Substitutions in a minibinder against a wrasse ladderlectin-like protein

The target is a ladderlectin-like protein from Labridae, possibly a single domain of it: MTFSMHEGDTAMFAAAEEKAPAQGRFFFCPGDWVRYKSSCFLYVNTNYSWDIAEDHCAYLGAALASAHDMFDYSFLQSLALEAGGSTAWVGGFYFERWRWVDHSRFVEFNWDSYNPLYDNKCMYLQSTVGWANGSCDTKRPYICMRRTDTC

The starting minibinder has 64 residues: EYKLSKNVKSMSKEERLEDAVKGLENGVSFDEAMKLFEDLSDEDIKLAEKYLRHVLKRVKEARQ

Predicted starting complex, target first:
Amino acid sequence: MTFSMHEGDTAMFAAAEEKAPAQGRFFFCPGDWVRYKSSCFLYVNTNYSWDIAEDHCAYLGAALASAHDMFDYSFLQSLALEAGGSTAWVGGFYFERWRWVDHSRFVEFNWDSYNPLYDNKCMYLQSTVGWANGSCDTKRPYICMRRTDTC
Amino acid sequence: EYKLSKNVKSMSKEERLEDAVKGLENGVSFDEAMKLFEDLSDEDIKLAEKYLRHVLKRVKEARQ
Repeated sequence: MTFSMHEGDTAMFAAAEEKAPAQGRFFFCPGDWVRYKSSCFLYVNTNYSWDIAEDHCAYLGAALASAHDMFDYSFLQSLALEAGGSTAWVGGFYFERWRWVDHSRFVEFNWDSYNPLYDNKCMYLQSTVGWANGSCDTKRPYICMRRTDTC
Repeated sequence: EYKLSKNVKSMSKEERLEDAVKGLENGVSFDEAMKLFEDLSDEDIKLAEKYLRHVLKRVKEARQ
């Protein structure tokens, strides 16, 4: 069984086009992206495995979102709730320890459920409770994060 | 010229990842860095790949 993920990802990601936002003159977040702190966030209501969701965020010049305190988590929850979603992949994964795919420092907080790590190495948010880990092959919506600054 | 570690089997997953990151930062190719993980599970290889792609992106951006 072969996934042609990179080619399929490019063809499937027609949403790579971003609408010109009303606030383009402030050079913050384009189109459907939502600004929070110094980054732009997008909830993508398409069900992909964690690795394909990460590929799509990367294609958009972003990464699966990271979060570093309860305020960050609350913002991501509101983003999912406003989109009508109940879960979303974020950039957390387990590789000997939990890490963010964007290389930011991982600080343990706000876990709601914690499944056995052998098969549940990817992290998702839940719109009404804390973090959970699940199989990286499960298809879920996801949140991309892109910095708005240039340096 | 920078060289990756030779005795990969004695390295923890964290040590492999750190060595790969350092290699990419010092001009080792992505394909060469990924060899550090080839004896791990397919899932672990995929996870390392996504992490290291972000390192490579940062390295390319820093060179401008």

The target site combines hydrophobic residues (Trp50, Phe93, Phe95, Val101) with polar and charged ones (Glu54, Asp55, Glu96, Arg97, Arg99, His103, Lys121). The binder lays its third helix across this surface, while the start of helix 1 meets the target loop from Phe95 to Arg97. All structures and binding outcomes here are predictions, and none was measured. Each design is compared with its parent, the best sequence up to that point.

L47T is computed to be strongly unfavorable. In the parent, Leu47 of helix 3 nestles against target Trp50, Phe93 and Lys121, and with threonine the complex cannot be placed reliably. The shorter, more polar side chain probably fits this greasy patch poorly.

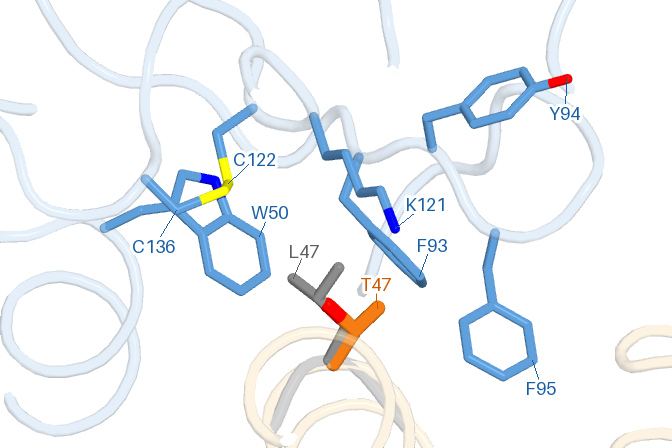
L47T, laid onto the parent's pose near target Trp50, Phe93 and Lys121, with the old side chain gray, the new one orange and target residues blue. Throughout, dashed lines are the polar contacts of just the one model drawn; the description keeps to bonds found in a majority of the models.

With V55E, computed binding goes down sharply. Binder Val55 rests against target His103, and glutamate leaves the binding mode uncertain. A charge may be costly where a small nonpolar group lay against the ring.

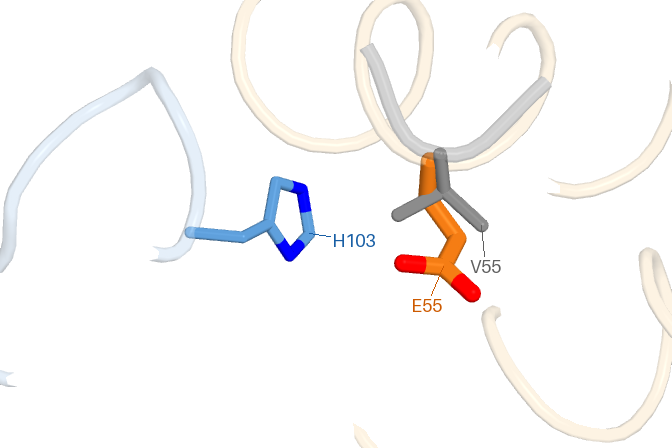
V55E beside target His103.

Y51V with V55L ranks far worse. Binder Tyr51 contacts target Phe93, Arg99 and His103 and hydrogen bonds to His103, which Val55 also touches. No dependable pose emerges. Valine has neither tyrosine's reach nor its hydroxyl, though the leucine could share the blame.

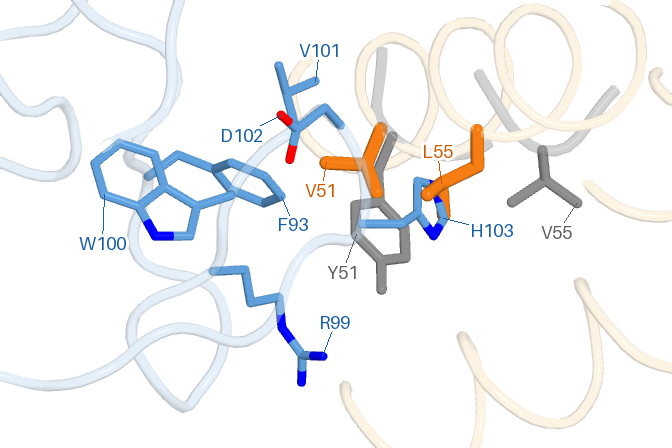
Y51V and V55L on the parent's pose, near target Phe93, Arg99 and His103.

S12Y scores below the parent. Binder Ser12, just before helix 1, grazes target Glu96, whereas tyrosine makes no lasting contact. Its neighbors rearrange: binder Glu15 pairs with target Arg97, Arg16 bonds to Glu96 and Leu17 reaches Phe93, but Lys13 leaves Phe95 and Glu14 loses its backbone hydrogen bond to Glu96. The helix appears to settle less well.

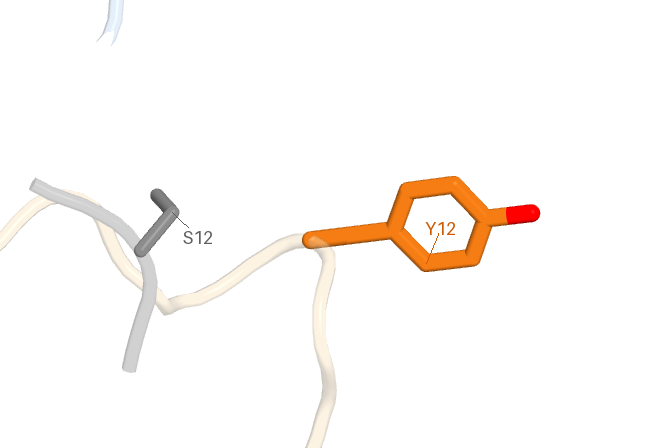
S12Y, with the parent laid onto the new pose and no target residue near enough to draw.

The calculation heavily disfavors L40Y. Leu40, in the binder loop before helix 3, only brushes target Phe95, while tyrosine leans fully on it. Binder Lys46 gains a salt bridge to target Asp51, and binder His54 loses its packing against target Glu54. These changes hardly explain so large a drop, but they show that added contact need not help.

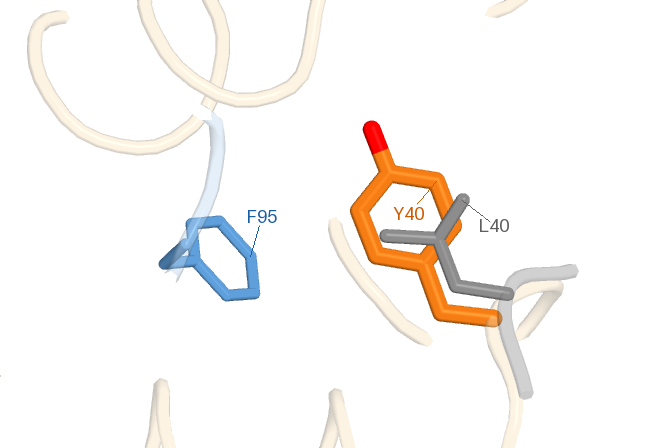
L40Y beside target Phe95.

Combining F37E and Y51S sends computed binding far down. In the parent, Phe37 of helix 2 lies against target Phe95, and Tyr51 spans target Phe93, Arg99 and His103. The variant has no well-defined placement. Removing either aromatic ring could be responsible.

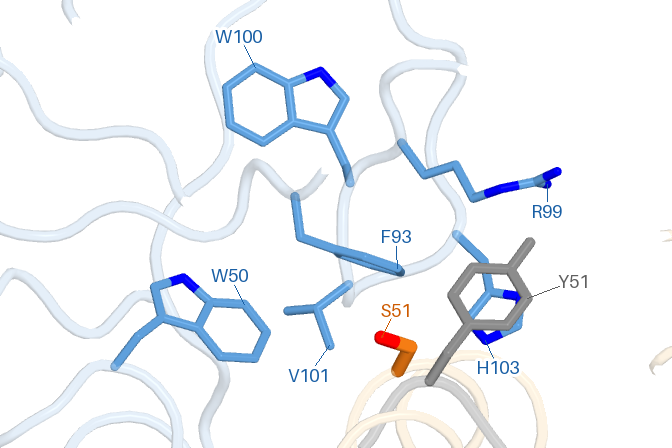
Y51S on the parent's pose, near target Phe93, Arg99 and His103.

L40R scores far below the parent. The light leucine contact with target Phe95 gives way to an uncertain complex. Since tyrosine also fares badly, this position may need a compact aliphatic side chain, perhaps to support the binder's own fold.

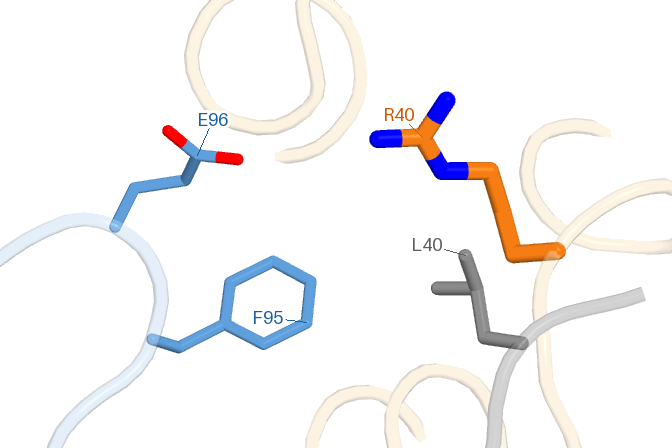
L40R near target Phe95 and Glu96.

K13F is strongly disfavored. Binder Lys13 lies along target Phe95 and makes a backbone hydrogen bond to Glu96, despite sitting near the like charge of Lys121. Phenylalanine removes that charge, yet no reliable pose results. A rigid ring may not fit where a flexible chain does.

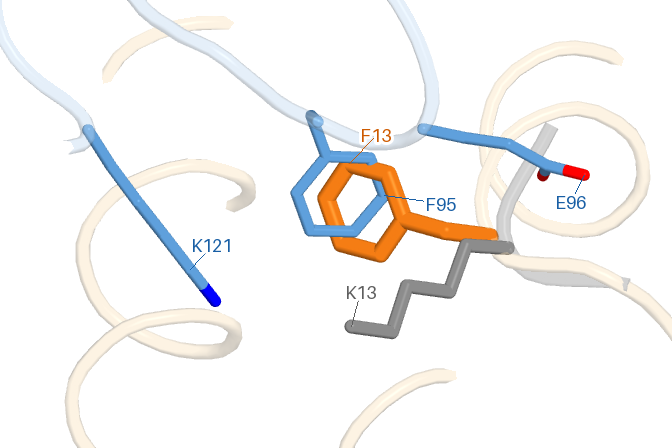
K13F on the parent's pose, near target Phe95, Glu96 and Lys121.

R58K ranks better. Arg58, late in helix 3, lies against target His103, whereas lysine just skims Asp102. The positive charge remains on a slimmer group, which may suit this edge of the site, although the contacts give no clear reason for the gain. This design becomes the parent.

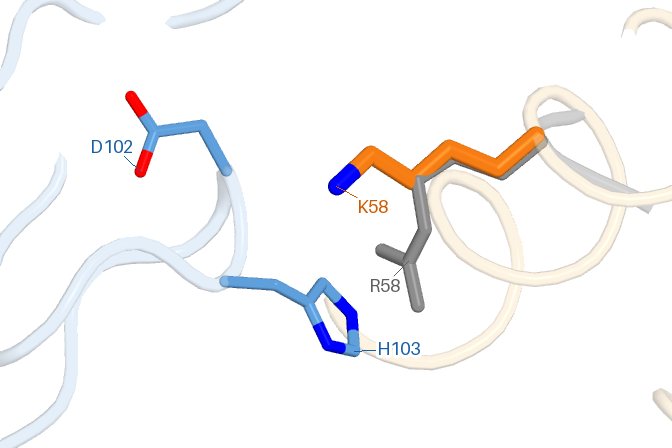
R58K near target Asp102 and His103.

For S12E with L47F, computed binding drops steeply. The substitutions replace the serine bordering target Glu96 and the leucine seated on Trp50, Phe93 and Lys121, and the pose becomes unreliable. Glutamate might repel Glu96, or phenylalanine might crowd the patch. Their effects cannot be separated.

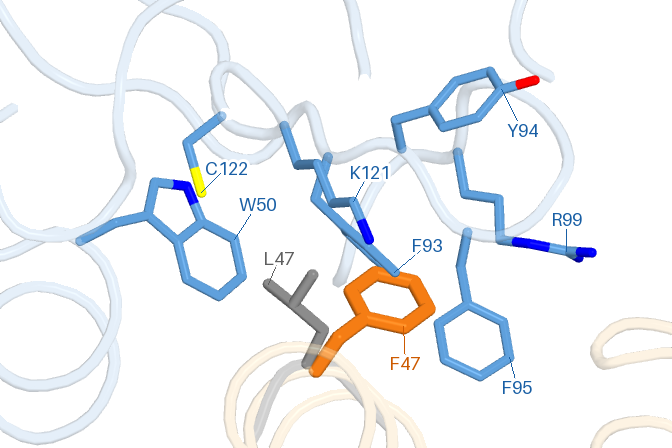
L47F on the parent's pose, near target Trp50, Phe93 and Lys121.

E14R together with D44T ranks much worse. In this parent, binder Glu14 forms salt bridges with target Arg97 and Arg99, while binder Asp44 touches Phe95 and pairs with Lys121. The prediction finds no convincing arrangement, plausibly because both acids are gone and a positive charge now faces the arginines.

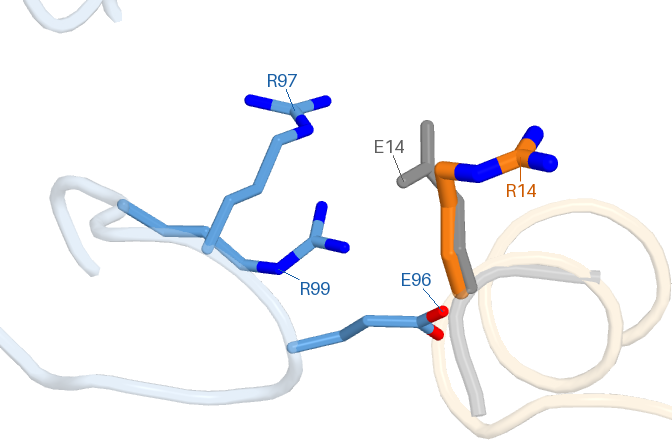
E14R on the parent's pose, near target Glu96, Arg97 and Arg99.

The pair E14M and K58Y is computed to be highly unfavorable. Methionine cannot keep Glu14's salt bridges to the target arginines, and tyrosine replaces the lysine next to target Asp102. The binding mode is unresolved, and either lost charge could matter.

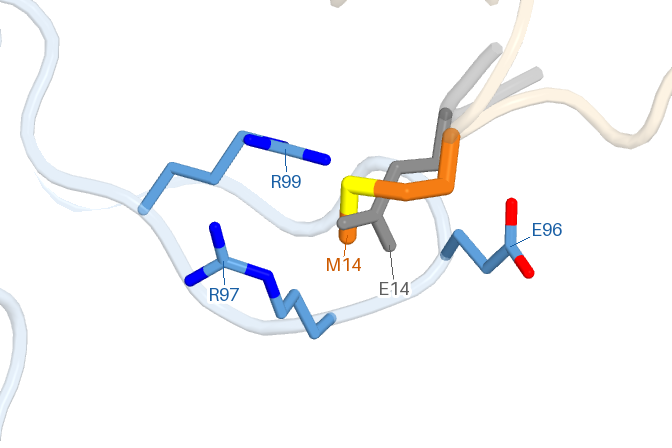
E14M near target Glu96, Arg97 and Arg99.

H54T lowers computed binding greatly. Binder His54 hydrogen bonds to target Glu54 and fits against Ala63 and Val101. With threonine, the binder's position is in doubt. Threonine can hydrogen bond too, but it is probably too short to serve these partners.

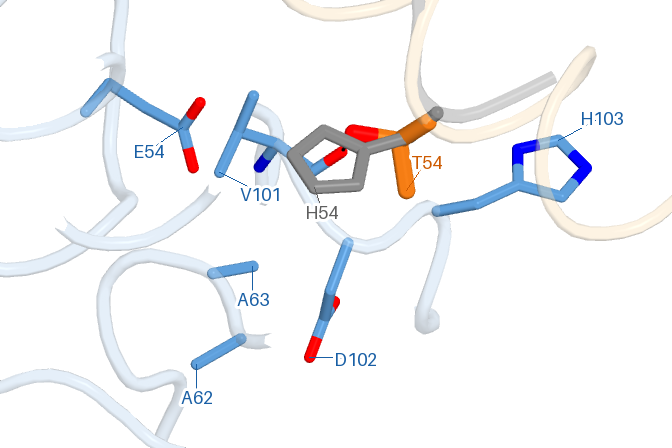
H54T near target Glu54, Ala63 and Val101.

E61K is disfavored by the calculation. Neither residue at this position, near the end of helix 3, keeps a contact with the target. Binder Tyr51 trades its packing on target Arg99 for Val101, so the charge reversal may act indirectly.

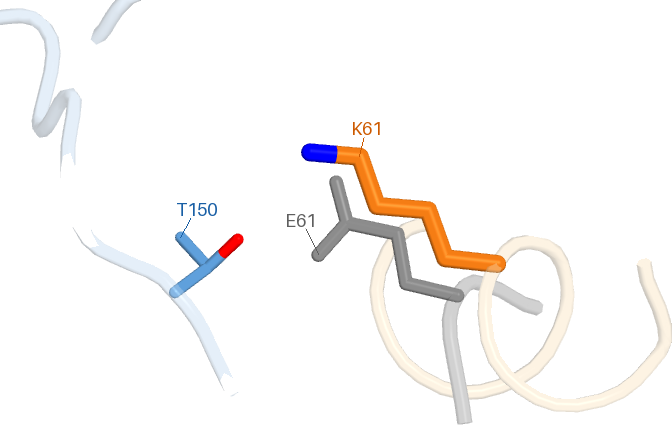
E61K with target Thr150.

On its own, E14V scores well below the parent, by a large margin. Binder Glu14 supplies salt bridges to target Arg97 and Arg99 and a backbone hydrogen bond to Glu96, while valine yields no trustworthy pose. This single substitution suggests that the acid itself matters.

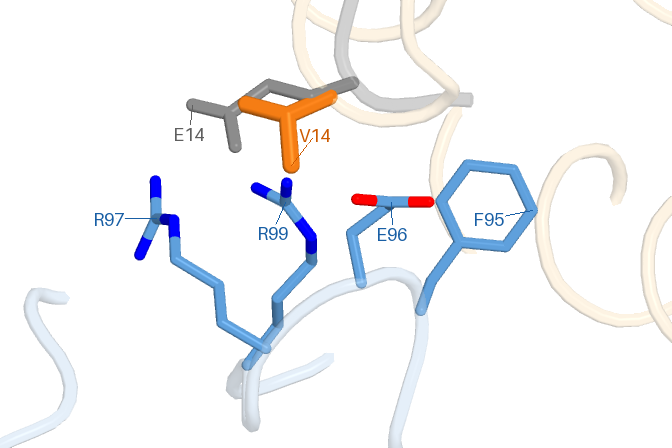
E14V near target Glu96, Arg97 and Arg99.

S12L with F37Y ranks far worse. Leucine replaces the serine near target Glu96, and tyrosine adds a hydroxyl to the binder ring that meets target Phe95. The complex is poorly determined. The hydroxyl may be hard to accommodate, but the change at position 12 could be enough.

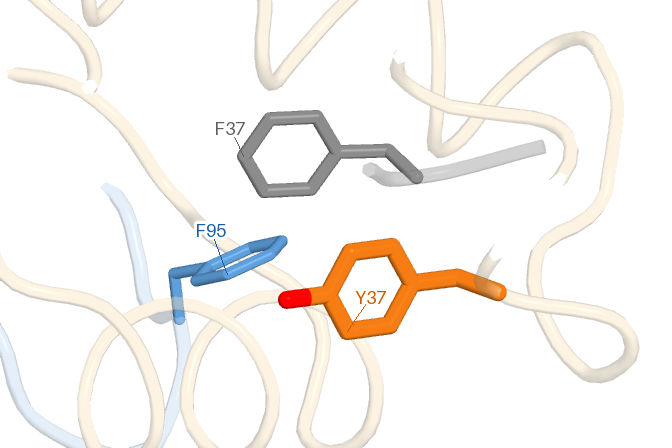
F37Y on the parent's pose, beside target Phe95.

Under S12A, computed binding falls a long way. Only a faint contact with target Glu96 disappears, which seems too little to account for it. Serine often caps the start of a helix with its hydroxyl, and losing such a cap on helix 1 would fit the poor results of all the replacements at position 12.

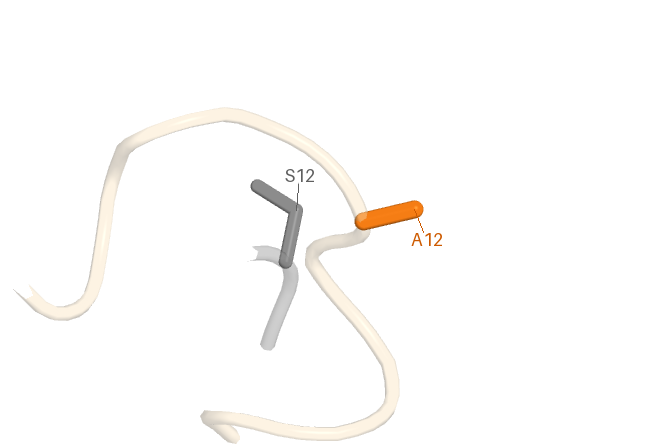
S12A, with the parent laid onto the new pose and no target residue within drawing range.

E14N plus E43Y is strongly disfavored. Asparagine is polar but cannot form Glu14's salt bridges. Tyrosine adds bulk at the start of helix 3, where this parent's Glu43 only skirts target Tyr118, Lys121 and Cys136. No firm pose is found, and neither substitution can be singled out.

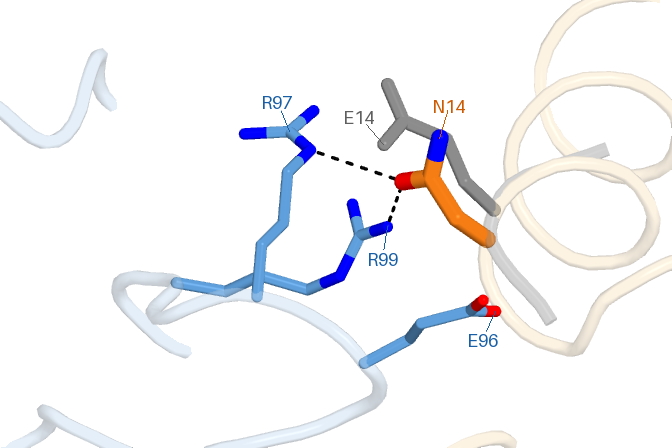
E14N near target Glu96, Arg97 and Arg99.

E14D with E43T is computed to be favorable. Binder Asp14 keeps the salt bridges to target Arg97 and Arg99 and the backbone hydrogen bond to Glu96, and it now also presses against Glu96 despite their like charges. Binder Thr43 settles onto target Cys136, while binder Lys57 loses its hydrogen bond to the backbone of target Gly61. Shorter side chains may allow a closer fit, but the credit belongs to the pair. Both substitutions are kept.

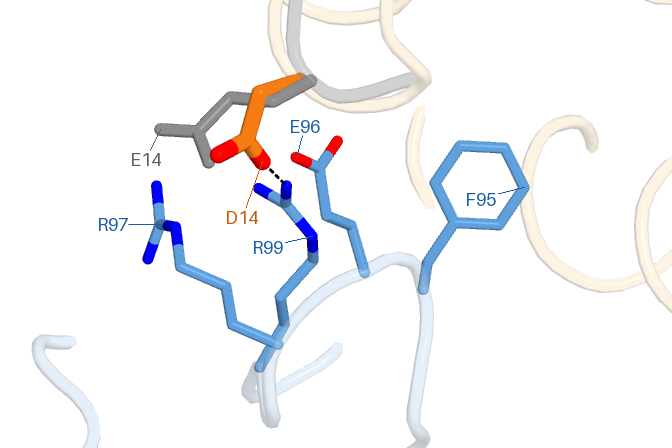
E14D near target Glu96, Arg97 and Arg99.

The best design carries E14D, E43T and R58K. It ranks far better than the starting binder and has a confidently predicted interface: EYKLSKNVKSMSKDERLEDAVKGLENGVSFDEAMKLFEDLSDTDIKLAEKYLRHVLKKVKEARQ

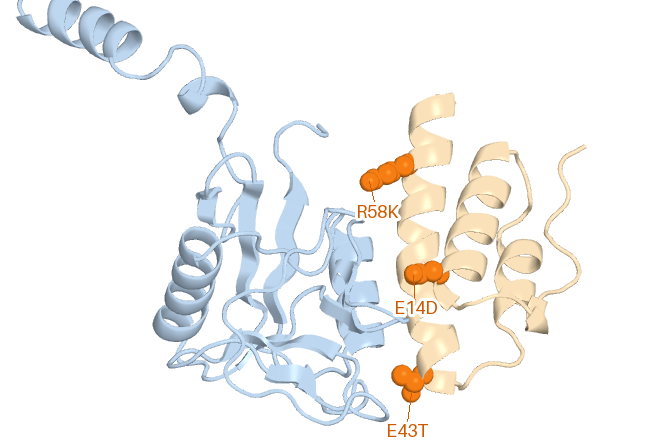
The whole final complex, with the target pale blue, the binder pale orange and the substituted side chains as orange spheres.

For this target, the predictions favor a close nonpolar fit surrounded by matched charges. Target Phe95 is enclosed by binder Lys13, Leu17, Phe37, Leu40, Asp44 and Ala48. Along helix 3, they favor leucine at 47 against target Trp50 and Phe93, histidine at 54 to bond with target Glu54, and valine over glutamate at 55. Binder Tyr51 offers a ring and hydrogen bonding toward target His103, though it was only ever replaced alongside another residue.

Among the charges, the predictions favor an acid at binder position 14 facing target Arg97 and Arg99. The best design also keeps binder Asp44 paired with target Lys121 and binder Lys50 with target Asp55. At the margins, lysine is preferred to arginine at 58, and threonine at 43 does well in company with Asp14. The changes to avoid are removing the charge at 14, shrinking residues 47 or 54, placing an aromatic ring at 13, enlarging Leu40, and replacing Ser12 or reversing the charge of Glu61, even though those two make little or no direct contact with the target.